# Tuning a minibinder against a DUF35 protein

The target is a DUF35 domain-containing protein from Geobacteraceae, and the sequence used here may be just one domain of it. The site is a largely hydrophobic patch of strands, rimmed by loops that carry several charges.

Target sequence: MFNWFRKKQENLVFEDNASAFAHACSIGYTPLIGGLVPALVEEDAGLGRDGERTFLISIAGPHGAMKIWSCTLKESKSYPREGDFVGFRIVTIAPDVPEPANLIGYIACRLEPVLVPGKGWAAATSYTPDNIKPAIRLG

Starting minibinder, 85 residues: PTRKEIRRAAREFAKKNGIPLEDVQDIDFSDFDSADEFFDFLKKNKDIYKLFKFLVKNFGLLDKDIFDNKEDVYVAFKFLLRILR

Backbone model:
């Protein structure tokens, strides 16, 4: 019985969310429509104009961290906290607006500080309806 | 595409199809508690839905032509409304 091949593809487990985010920045994720990119929650700004919970987040962009304002959806059952490692879902990219302000999306899920080979960052909690956990893939 | 191109295409499509663009511009997203509730509104307002679908397809604003992710549609249409205002 030889399972040595499986042991070569171990998860990368980070000490904390900040360490995981630093590693995500070293990878660098190209923003794509329909993609999910890792981010770190910097600040909870409370309720926005339309009643969504609004946050300042840093996205692990292709050239380092990029700060944007984002939100969870109104129907969210839970909210991220400052220092959380999260998945930002890119819905669209605004034309004729410079990056990163052109990234239109929402904070979809909490991520574990665990990078799974061939799969990406492990998802922990969806902020959308209960029992839905989005798959997280490298962008 | 530019925001001006999107606005022009929206005005032309709305005029051609008899869509009252002012009613679209008056949509208040604070009135919706979820993406599901917004989708129910679109089902009752098919001309508005037709306008938004046209804009998404004509300018490639979503990953796919299929509108099966209600959360993505909600966020995309909110963005389009900001362009149209």
């Amino acid at each position: 019985m030889f399972n040595w091949f499986r042991k070569k593809q171990e998860n990368l487990v980070f000490e904390d969310n900040a360490s995981a985010f630093a590693h995500a920045c070293s990878i660098g994720y190209t923003p794509l429509i329909g993609g999910l990119v890792p981010a770190l929650v910097e600040e909870d700004a409370g309720l926005g104009r339309d009643g969504e919970r609004t946050f300042l987040i840093s996205i692990a962009g292709p050239h380092g961290a990029m700060k944007i304002w984002s939100c969870t959806l109104k129907e969210s059952k839970s909210y991220p906290r400052e220092g959380d490692f999260v998945g930002f879902r890119i819905v669209t990219i605004a034309p004729d607006v410079p990056e990163p302000a052109n990234l239109i999306g929402y904070i979809a899920c909490r991520l574990e500080p665990v990078l799974v080979p061939g799969k990406g960052w492990a998802a922990a909690t969806s902020y959308t309806p209960d029992n839905i956990k989005p798959a997280i893939r490298l962008g | 595409p530019t925001r001006k191109e999107i606005r022009r295409a929206a005005r032309e499509f709305a005029k051609k199809n008899g869509i009252p663009l002012e009613d679209v511009q008056d949509i208040d997203f604070s009135d919706f508690d979820s993406a599901d509730e917004f989708f129910d509104f679109l089902k009752k307002n098919k001309d508005i839905y037709k306008l938004f679908k046209f804009l998404v397809k004509n300018f490639g604003l979503l990953d796919k032509d299929i509108f099966d992710n209600k959360e993505d549609v909600y966020v995309a249409f909110k963005f389009l409304l900001r362009i149209l205002r």

Binder helix 6 lies across the patch. Its V75 rests on target V91, G105 and Y106, and its F79 covers target T92, A94, P95 and I104. Around them, binder D72 pairs with target R89, while binder Y74 and K78 engage target E52. Binder loops reach the rim at target I33, K74 and D96.

All structures and outcomes here are computed rather than measured, so even a believable effect on binding remains a prediction. In each round a script makes swaps in the reference, meaning the best design so far.

## Round 1: R3V/L62K

R3V/L62K is a far poorer predicted binder than the starting design. In the reference, binder R3 makes a backbone hydrogen bond with target D96, and binder L62 leans on target V91. The variant has no reliable pose from which to read contacts. A lysine against hydrophobic V91 is a plausible cost, but the swaps cannot be separated.

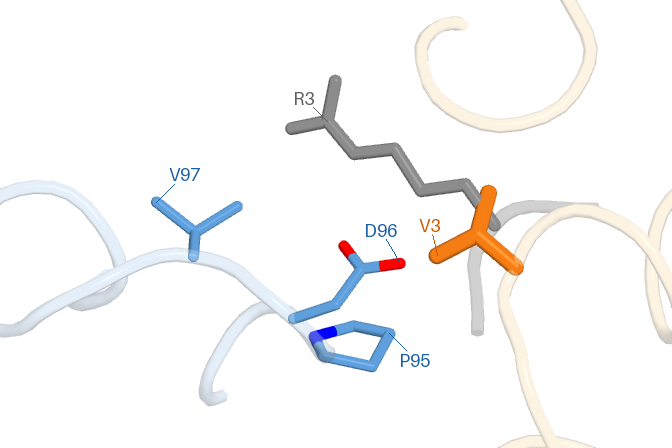
R3V, laid onto the reference pose near target P95, D96 and V97, with the old side chain gray, the new one orange and target residues blue. Dashes in these pictures mark polar contacts in a single prediction; a bond that most other predictions lack is treated as absent in the text.

## Round 2: R3Y/D72Y

R3Y/D72Y comes out far behind in the prediction. Binder D72 normally sits against target V91, forming a salt bridge with R89 and a hydrogen bond with Y106. Tyrosine lacks the charge and needs much more room, which may be why the variant cannot be placed with confidence. The change at binder R3, beside target D96, could also contribute.

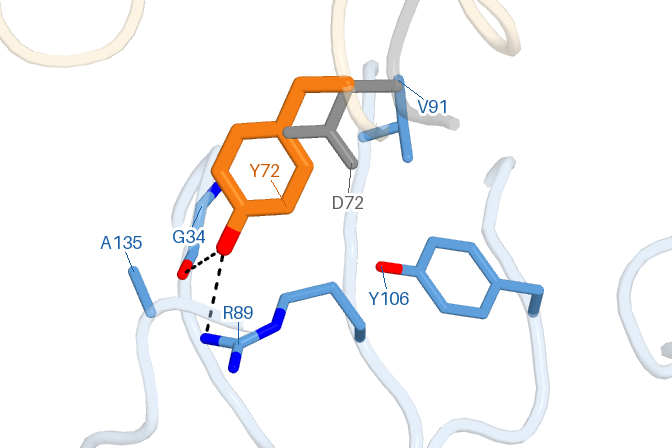
D72Y with target R89, V91 and Y106.

## Round 3: N69D/K78R

With N69D/K78R, the design is a much poorer predicted binder. Binder N69 only grazes target R89 and Y106, whereas binder K78 forms salt bridges with target D50 and E52. Arginine keeps that charge, yet no dependable pose emerges. Its broader head may fit the acidic pair badly, or the new aspartate may disturb the loop leading into helix 6.

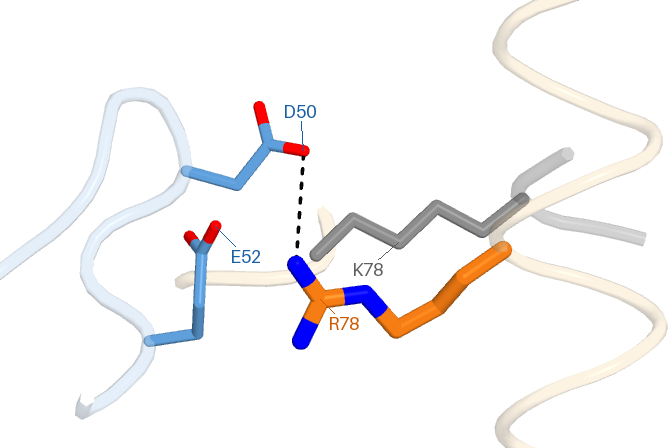
K78R with target D50 and E52.

## Round 4: D63M/E71L

The prediction puts D63M/E71L far behind the reference. Binder D63 starts against target I33, and binder E71 lies on target L73 and Y106, close to the like charge of E75. Hydrophobic replacements look reasonable in both places, so the old contacts do not explain the result, and the new pose is too uncertain to help.

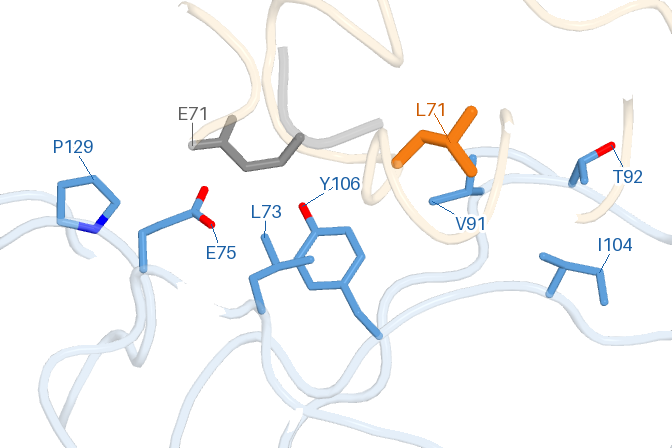
E71L, laid onto the reference pose, with target L73, E75 and Y106.

## Round 5: R3D/D33H

R3D/D33H is a poorer predicted binder. Binder D3 keeps the backbone hydrogen bond with target D96 and now presses against that residue, bringing negative charges together. Binder H33, like the aspartate before it, only brushes target K74 and E75, but nearby binder S30 loses its backbone hydrogen bond to K74. Either the repulsion or the loosened loop could account for the setback.

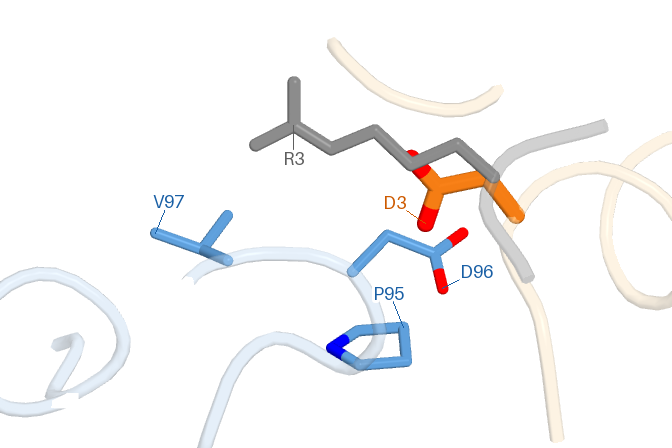
R3D with target P95, D96 and V97.

## Round 6: F32Q/D33F

F32Q/D33F falls far behind in the prediction. In the reference, binder F32 makes a backbone hydrogen bond to target K74, while binder D33 hardly meets the target. Glutamine could in principle keep a backbone bond, but the variant has no trustworthy placement. Moving the aromatic ring along by one position may reshape the loop.

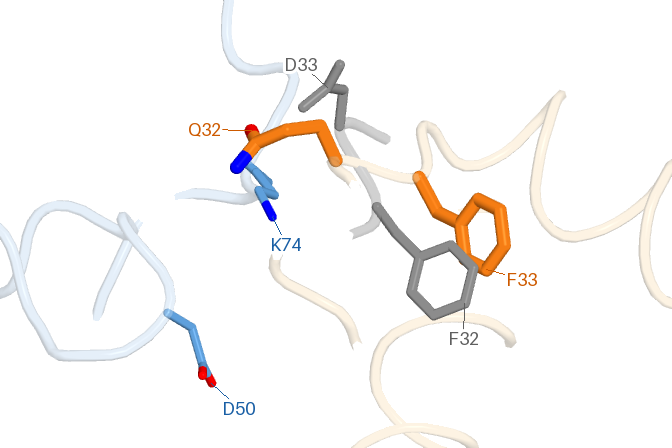
F32Q/D33F with target D50 and K74.

## Round 7: L61Y/D72Y

L61Y/D72Y gives a much poorer predicted binder. Binder L61 ordinarily makes a backbone hydrogen bond to target T92, and binder D72 holds target R89 and Y106. The variant's own contacts are unresolved. D72Y has now fared badly with different partners, which casts suspicion on losing the compact carboxylate, though it does not isolate that swap.

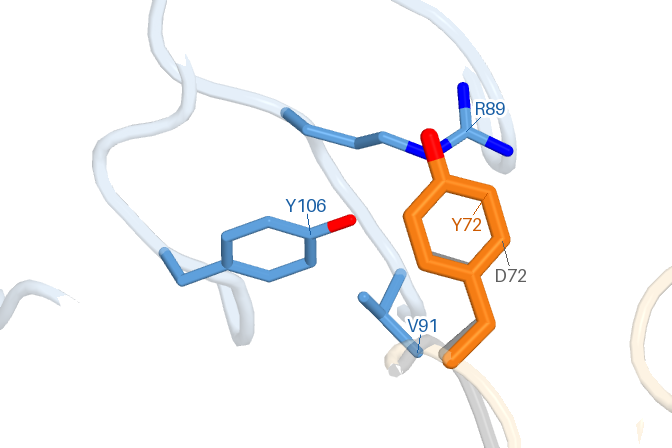
D72Y, laid onto the reference pose, with target R89, V91 and Y106.

## Round 8: F32Q/F79T

F32Q/F79T also comes out far behind in the prediction. Binder F79 spreads over target T92, A94, P95 and I104, and threonine would put a short, branched, partly polar group on that mostly nonpolar surface. With no credible pose, however, and with F32Q again altering the binder loop beside target K74, the loss cannot be pinned on position 79.

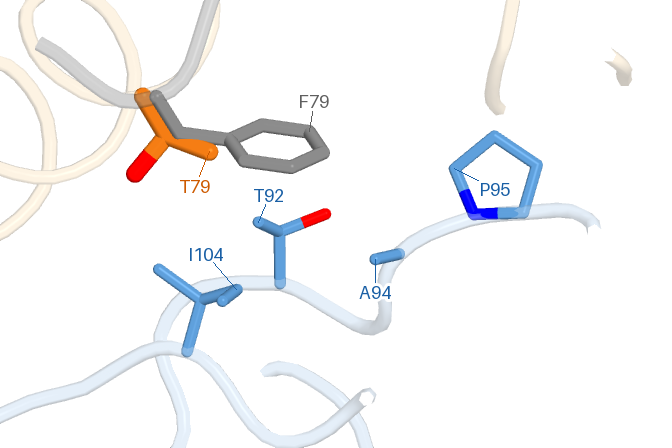
F79T, laid onto the reference pose, with target T92, A94, P95 and I104.

## Round 9: V75M/K78H

V75M/K78H is a far poorer predicted binder, leaving the starting design as the reference. Binder V75 fits against target V91, G105 and Y106, where a longer methionine may lack room. Histidine, short and mostly neutral, is unlikely to replace the salt bridges from binder K78 to target D50 and E52. Both ideas are inferences, since the variant settles into no clear pose.

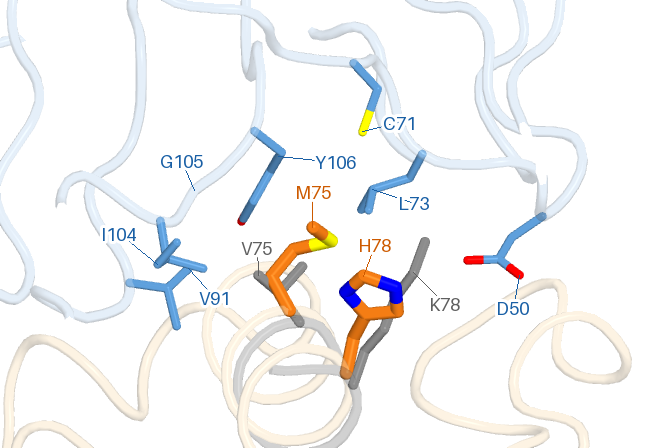
V75M/K78H, laid onto the reference pose, with target D50, V91, G105 and Y106.

## Round 10: F29M/E71M

F29M/E71M comes out ahead in the prediction and becomes the reference. Binder M71 keeps the glutamate's contacts with target L73 and Y106, extends to T128 and I132, and removes a negative charge from beside target E75. A flexible, neutral chain seems to suit this spot, although the leucine variant in round 4 warns that hydrophobicity is no guarantee.

Binder M29 gives up the phenylalanine's contact with target D50 and its backbone hydrogen bond to K74. Elsewhere, binder R3 gains contact with target P95, and binder D63 with target G34. The contacts point toward M71, but neither swap is tested alone.

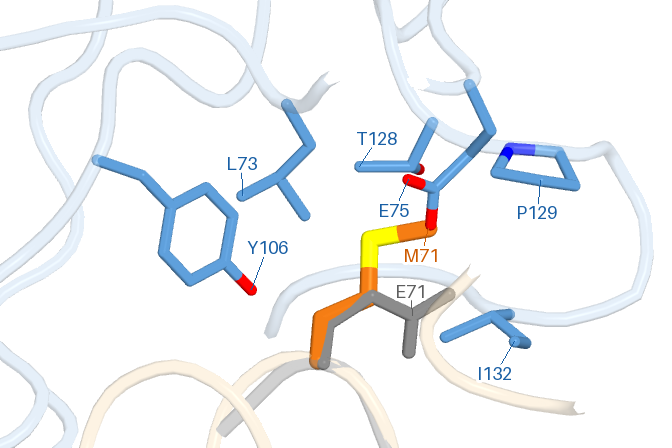
E71M with target L73, E75, Y106, T128 and I132.

## Round 11: D33N/K70G

D33N/K70G is a poorer predicted binder than the new reference. In that reference, binder D33 has formed a salt bridge with target K74, and binder K70 lies against target I132. Neutral N33 loses the bridge, and G70 scarcely reaches the target. Glycine may also weaken helix 6, so either swap could be costly.

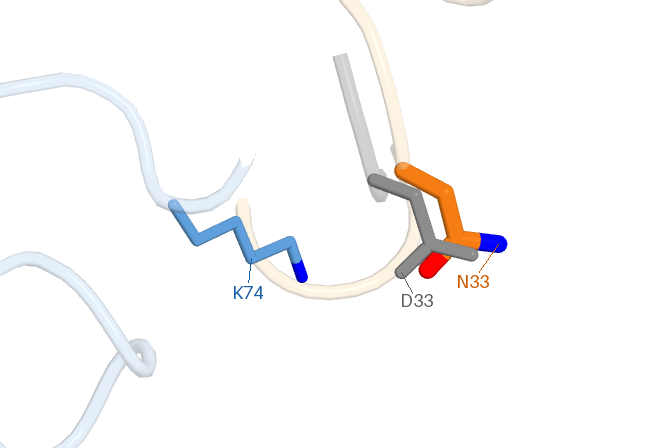
D33N with target K74.

## Round 12: D33E/F79K

The prediction leaves D33E/F79K far behind. Glutamate preserves the charge that binder D33 offers target K74, though at a longer reach. Lysine in place of binder F79 would bring a charge onto target T92, A94 and I104, with no acid among them to pair with. That seems the likelier problem, but there is no reliable pose to confirm it.

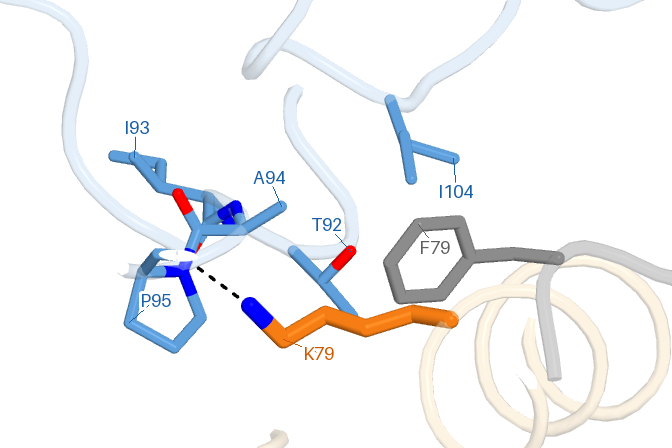
F79K with target T92, A94, P95 and I104.

## Round 13: L62M/D63N

L62M/D63N is a better predicted binder, and both swaps carry forward. Binder L62 by now only skims target I33 and V91, whereas M62 settles on target T92. Binder D63 lies against target I33 and G34; N63 keeps the I33 contact and adds a hydrogen bond to its backbone. An amide can donate a hydrogen bond where a carboxylate cannot, which may suit this loop. Together the gains apparently outweigh losing binder R3's contact with target P95 and binder F32's backbone bond to target K74.

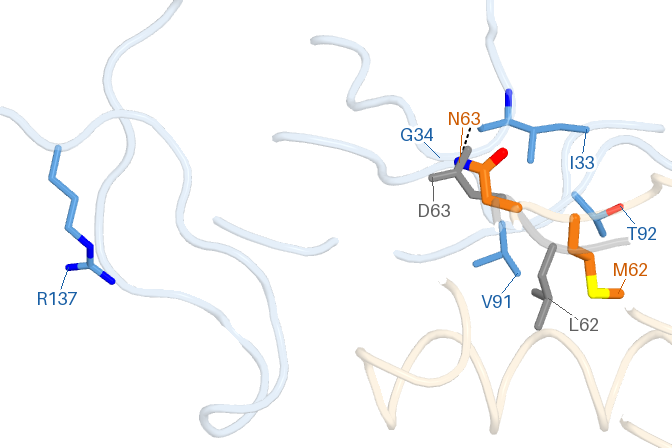
L62M/D63N with target I33, G34, V91 and T92.

## Round 14: M71E/F79A

M71E/F79A lands far behind in the prediction. Binder E71 still lies on target L73, Y106 and T128 and also meets D130, but its charge now sits close to both E75 and D130. Binder A79 keeps target I104 and lets go of T92 and A94.

Binder R3, F32 and A35 gain backbone hydrogen bonds, while binder D33 loses its salt bridge to target K74 and binder Y74 its hydrogen bond to target E52. Repulsion at position 71 is a reasonable explanation, entangled here with the lost ring.

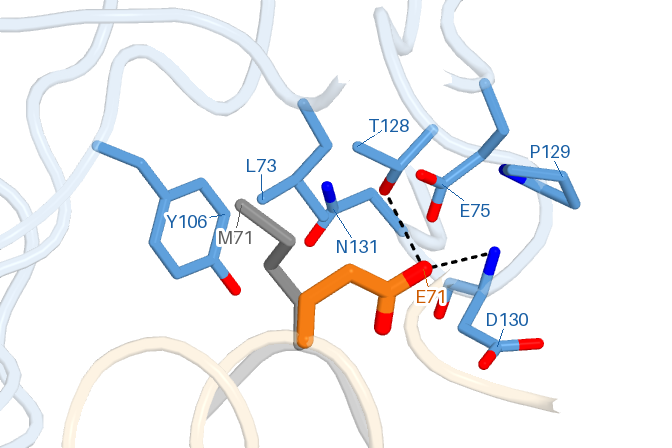
M71E with target L73, E75, Y106, T128 and D130.

## Round 15: P1Y/D72Q

P1Y/D72Q makes a poorer predicted binder. Binder position 1 barely reaches target P95 with either side chain. Binder Q72 still rests on target V91 and Y106, but the aspartate's salt bridge to R89 and hydrogen bond to Y106 are gone. Together with the tyrosine variants, this suggests that filling the space is not enough and that the carboxylate matters.

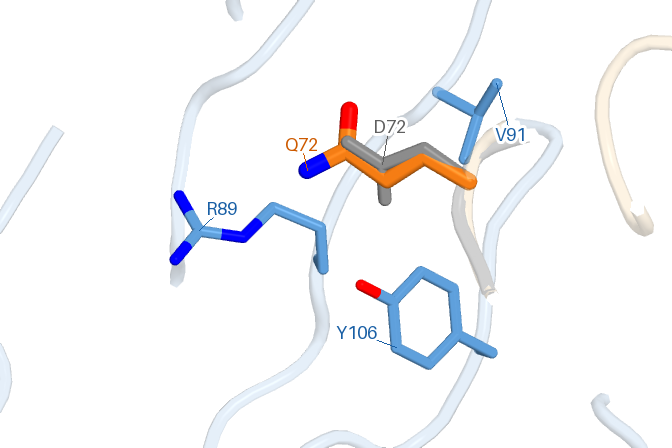
D72Q with target R89, V91 and Y106.

## Round 16: I66M/F79A

I66M/F79A comes out ahead in the prediction and takes over as the reference. Binder I66 only grazes target V91, but the longer, unbranched M66 reaches across I33, G34 and V91. Binder A79 surrenders nearly all the ring's contact with target T92, A94 and I104.

The surrounding interface adjusts. Binder I6 and I83 close onto target P95, and binder R3 regains its backbone bond to target D96, while binder M62 and N63 ease away from target T92 and I33. The ring is thus dispensable in this setting, which points toward M71E as the main liability in round 14. Whether alanine helps or is merely tolerated remains open.

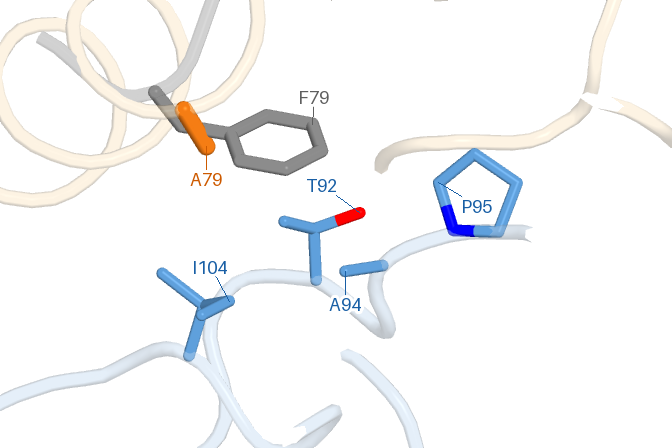
F79A with target T92, A94, P95 and I104.

## Round 17: M66I/V75H

M66I/V75H is a much poorer predicted binder. Back as isoleucine, binder position 66 loses its hold on target I33, G34 and V91. Binder H75 touches target V91 and Y106 but no longer G105, suggesting that a polar ring cannot sit as snugly as valine. Binder M62, N63 and A79 recover some packing, while binder I6 leaves target P95. Both swaps disturb the patch around V91, and they may share the cost.

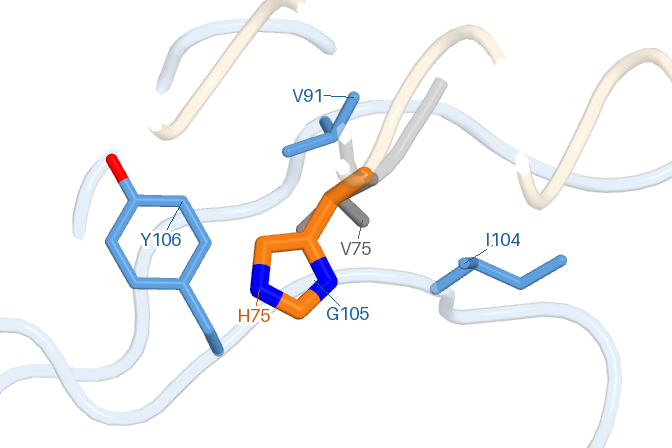
V75H with target V91, I104, G105 and Y106.

## Round 18: K4E/R82D

K4E/R82D comes out about level in the prediction and is not kept. Binder K4 only brushes target D96, E4 has no lasting contact, and binder position 82 has none before or after. Binder T2 and R3 gain packing on the target loop carrying P95 and D96, while binder I6 and S34 lose theirs on target P95 and E75. The charge reversals probably matter little because they lie outside the interface proper.

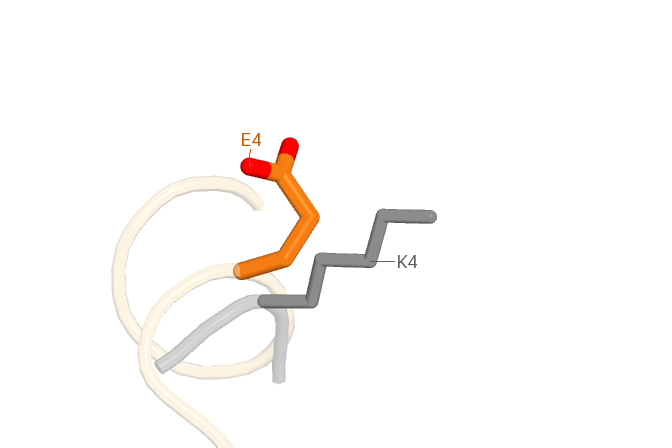
K4E, with no target residue near enough to be drawn.

## Round 19: A35S/D36K

As a predicted binder, A35S/D36K is roughly even with the reference, which stays in place. Binder A35 hardly reaches target L73, whereas S35 hydrogen-bonds to target E75 through both backbone and side chain. Binder position 36 makes no steady contact either way, and binder M71 adds contact with target P129. The new bonds bring no clear gain, perhaps because at the rim they merely replace bonds to water.

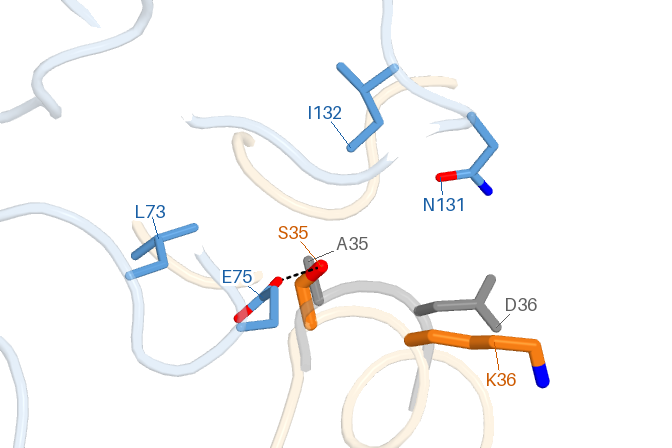
A35S/D36K with target L73, E75, N131 and I132.

## The final design: F29M/L62M/D63N/I66M/E71M/F79A

The best design overall is the one from round 16, which also carries the swaps from rounds 10 and 13. It is a far better predicted binder than the start, with a confidently modelled interface.

Final sequence: PTRKEIRRAAREFAKKNGIPLEDVQDIDMSDFDSADEFFDFLKKNKDIYKLFKFLVKNFGLMNKDMFDNKMDVYVAFKALLRILR

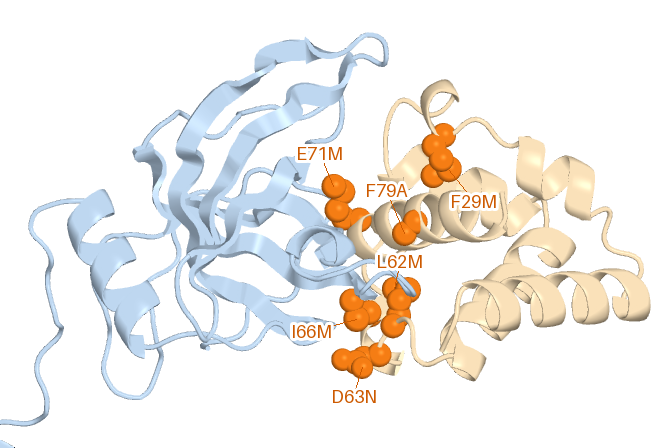
The whole final complex, with the target pale blue, the binder pale orange and the side chains that differ from the start as orange spheres.

## What this target wants from a binder

Because every swap comes paired with another, these preferences are inferences. The predictions favor an interface carried by binder helix 6, with a compact hydrophobic V75 over target V91, G105 and Y106, and a short acidic D72 facing target R89 and Y106. Binder Y74 and K78 supply a hydrogen bond and a salt bridge to target E52.

Around this core, they favor flexible, neutral side chains: methionine at binder 71 against target L73, Y106 and T128, methionine at binder 66 against target I33, G34 and V91, and asparagine at binder 63 for the backbone of target I33. At the rim, the favored design keeps binder D33 paired with target K74. Binder 79 can be as small as alanine when M66 is present, with binder I6 and I83 covering target P95.

The predictions argue against acids at binder 3 or 71, near the target's own acids, and against removing the charge at binder 72. They also disfavor the variants that enlarge binder V75, replace K78, or put threonine or lysine at 79. Charge reversals outside the interface and extra hydrogen bonds to target E75 leave predicted binding about where it is.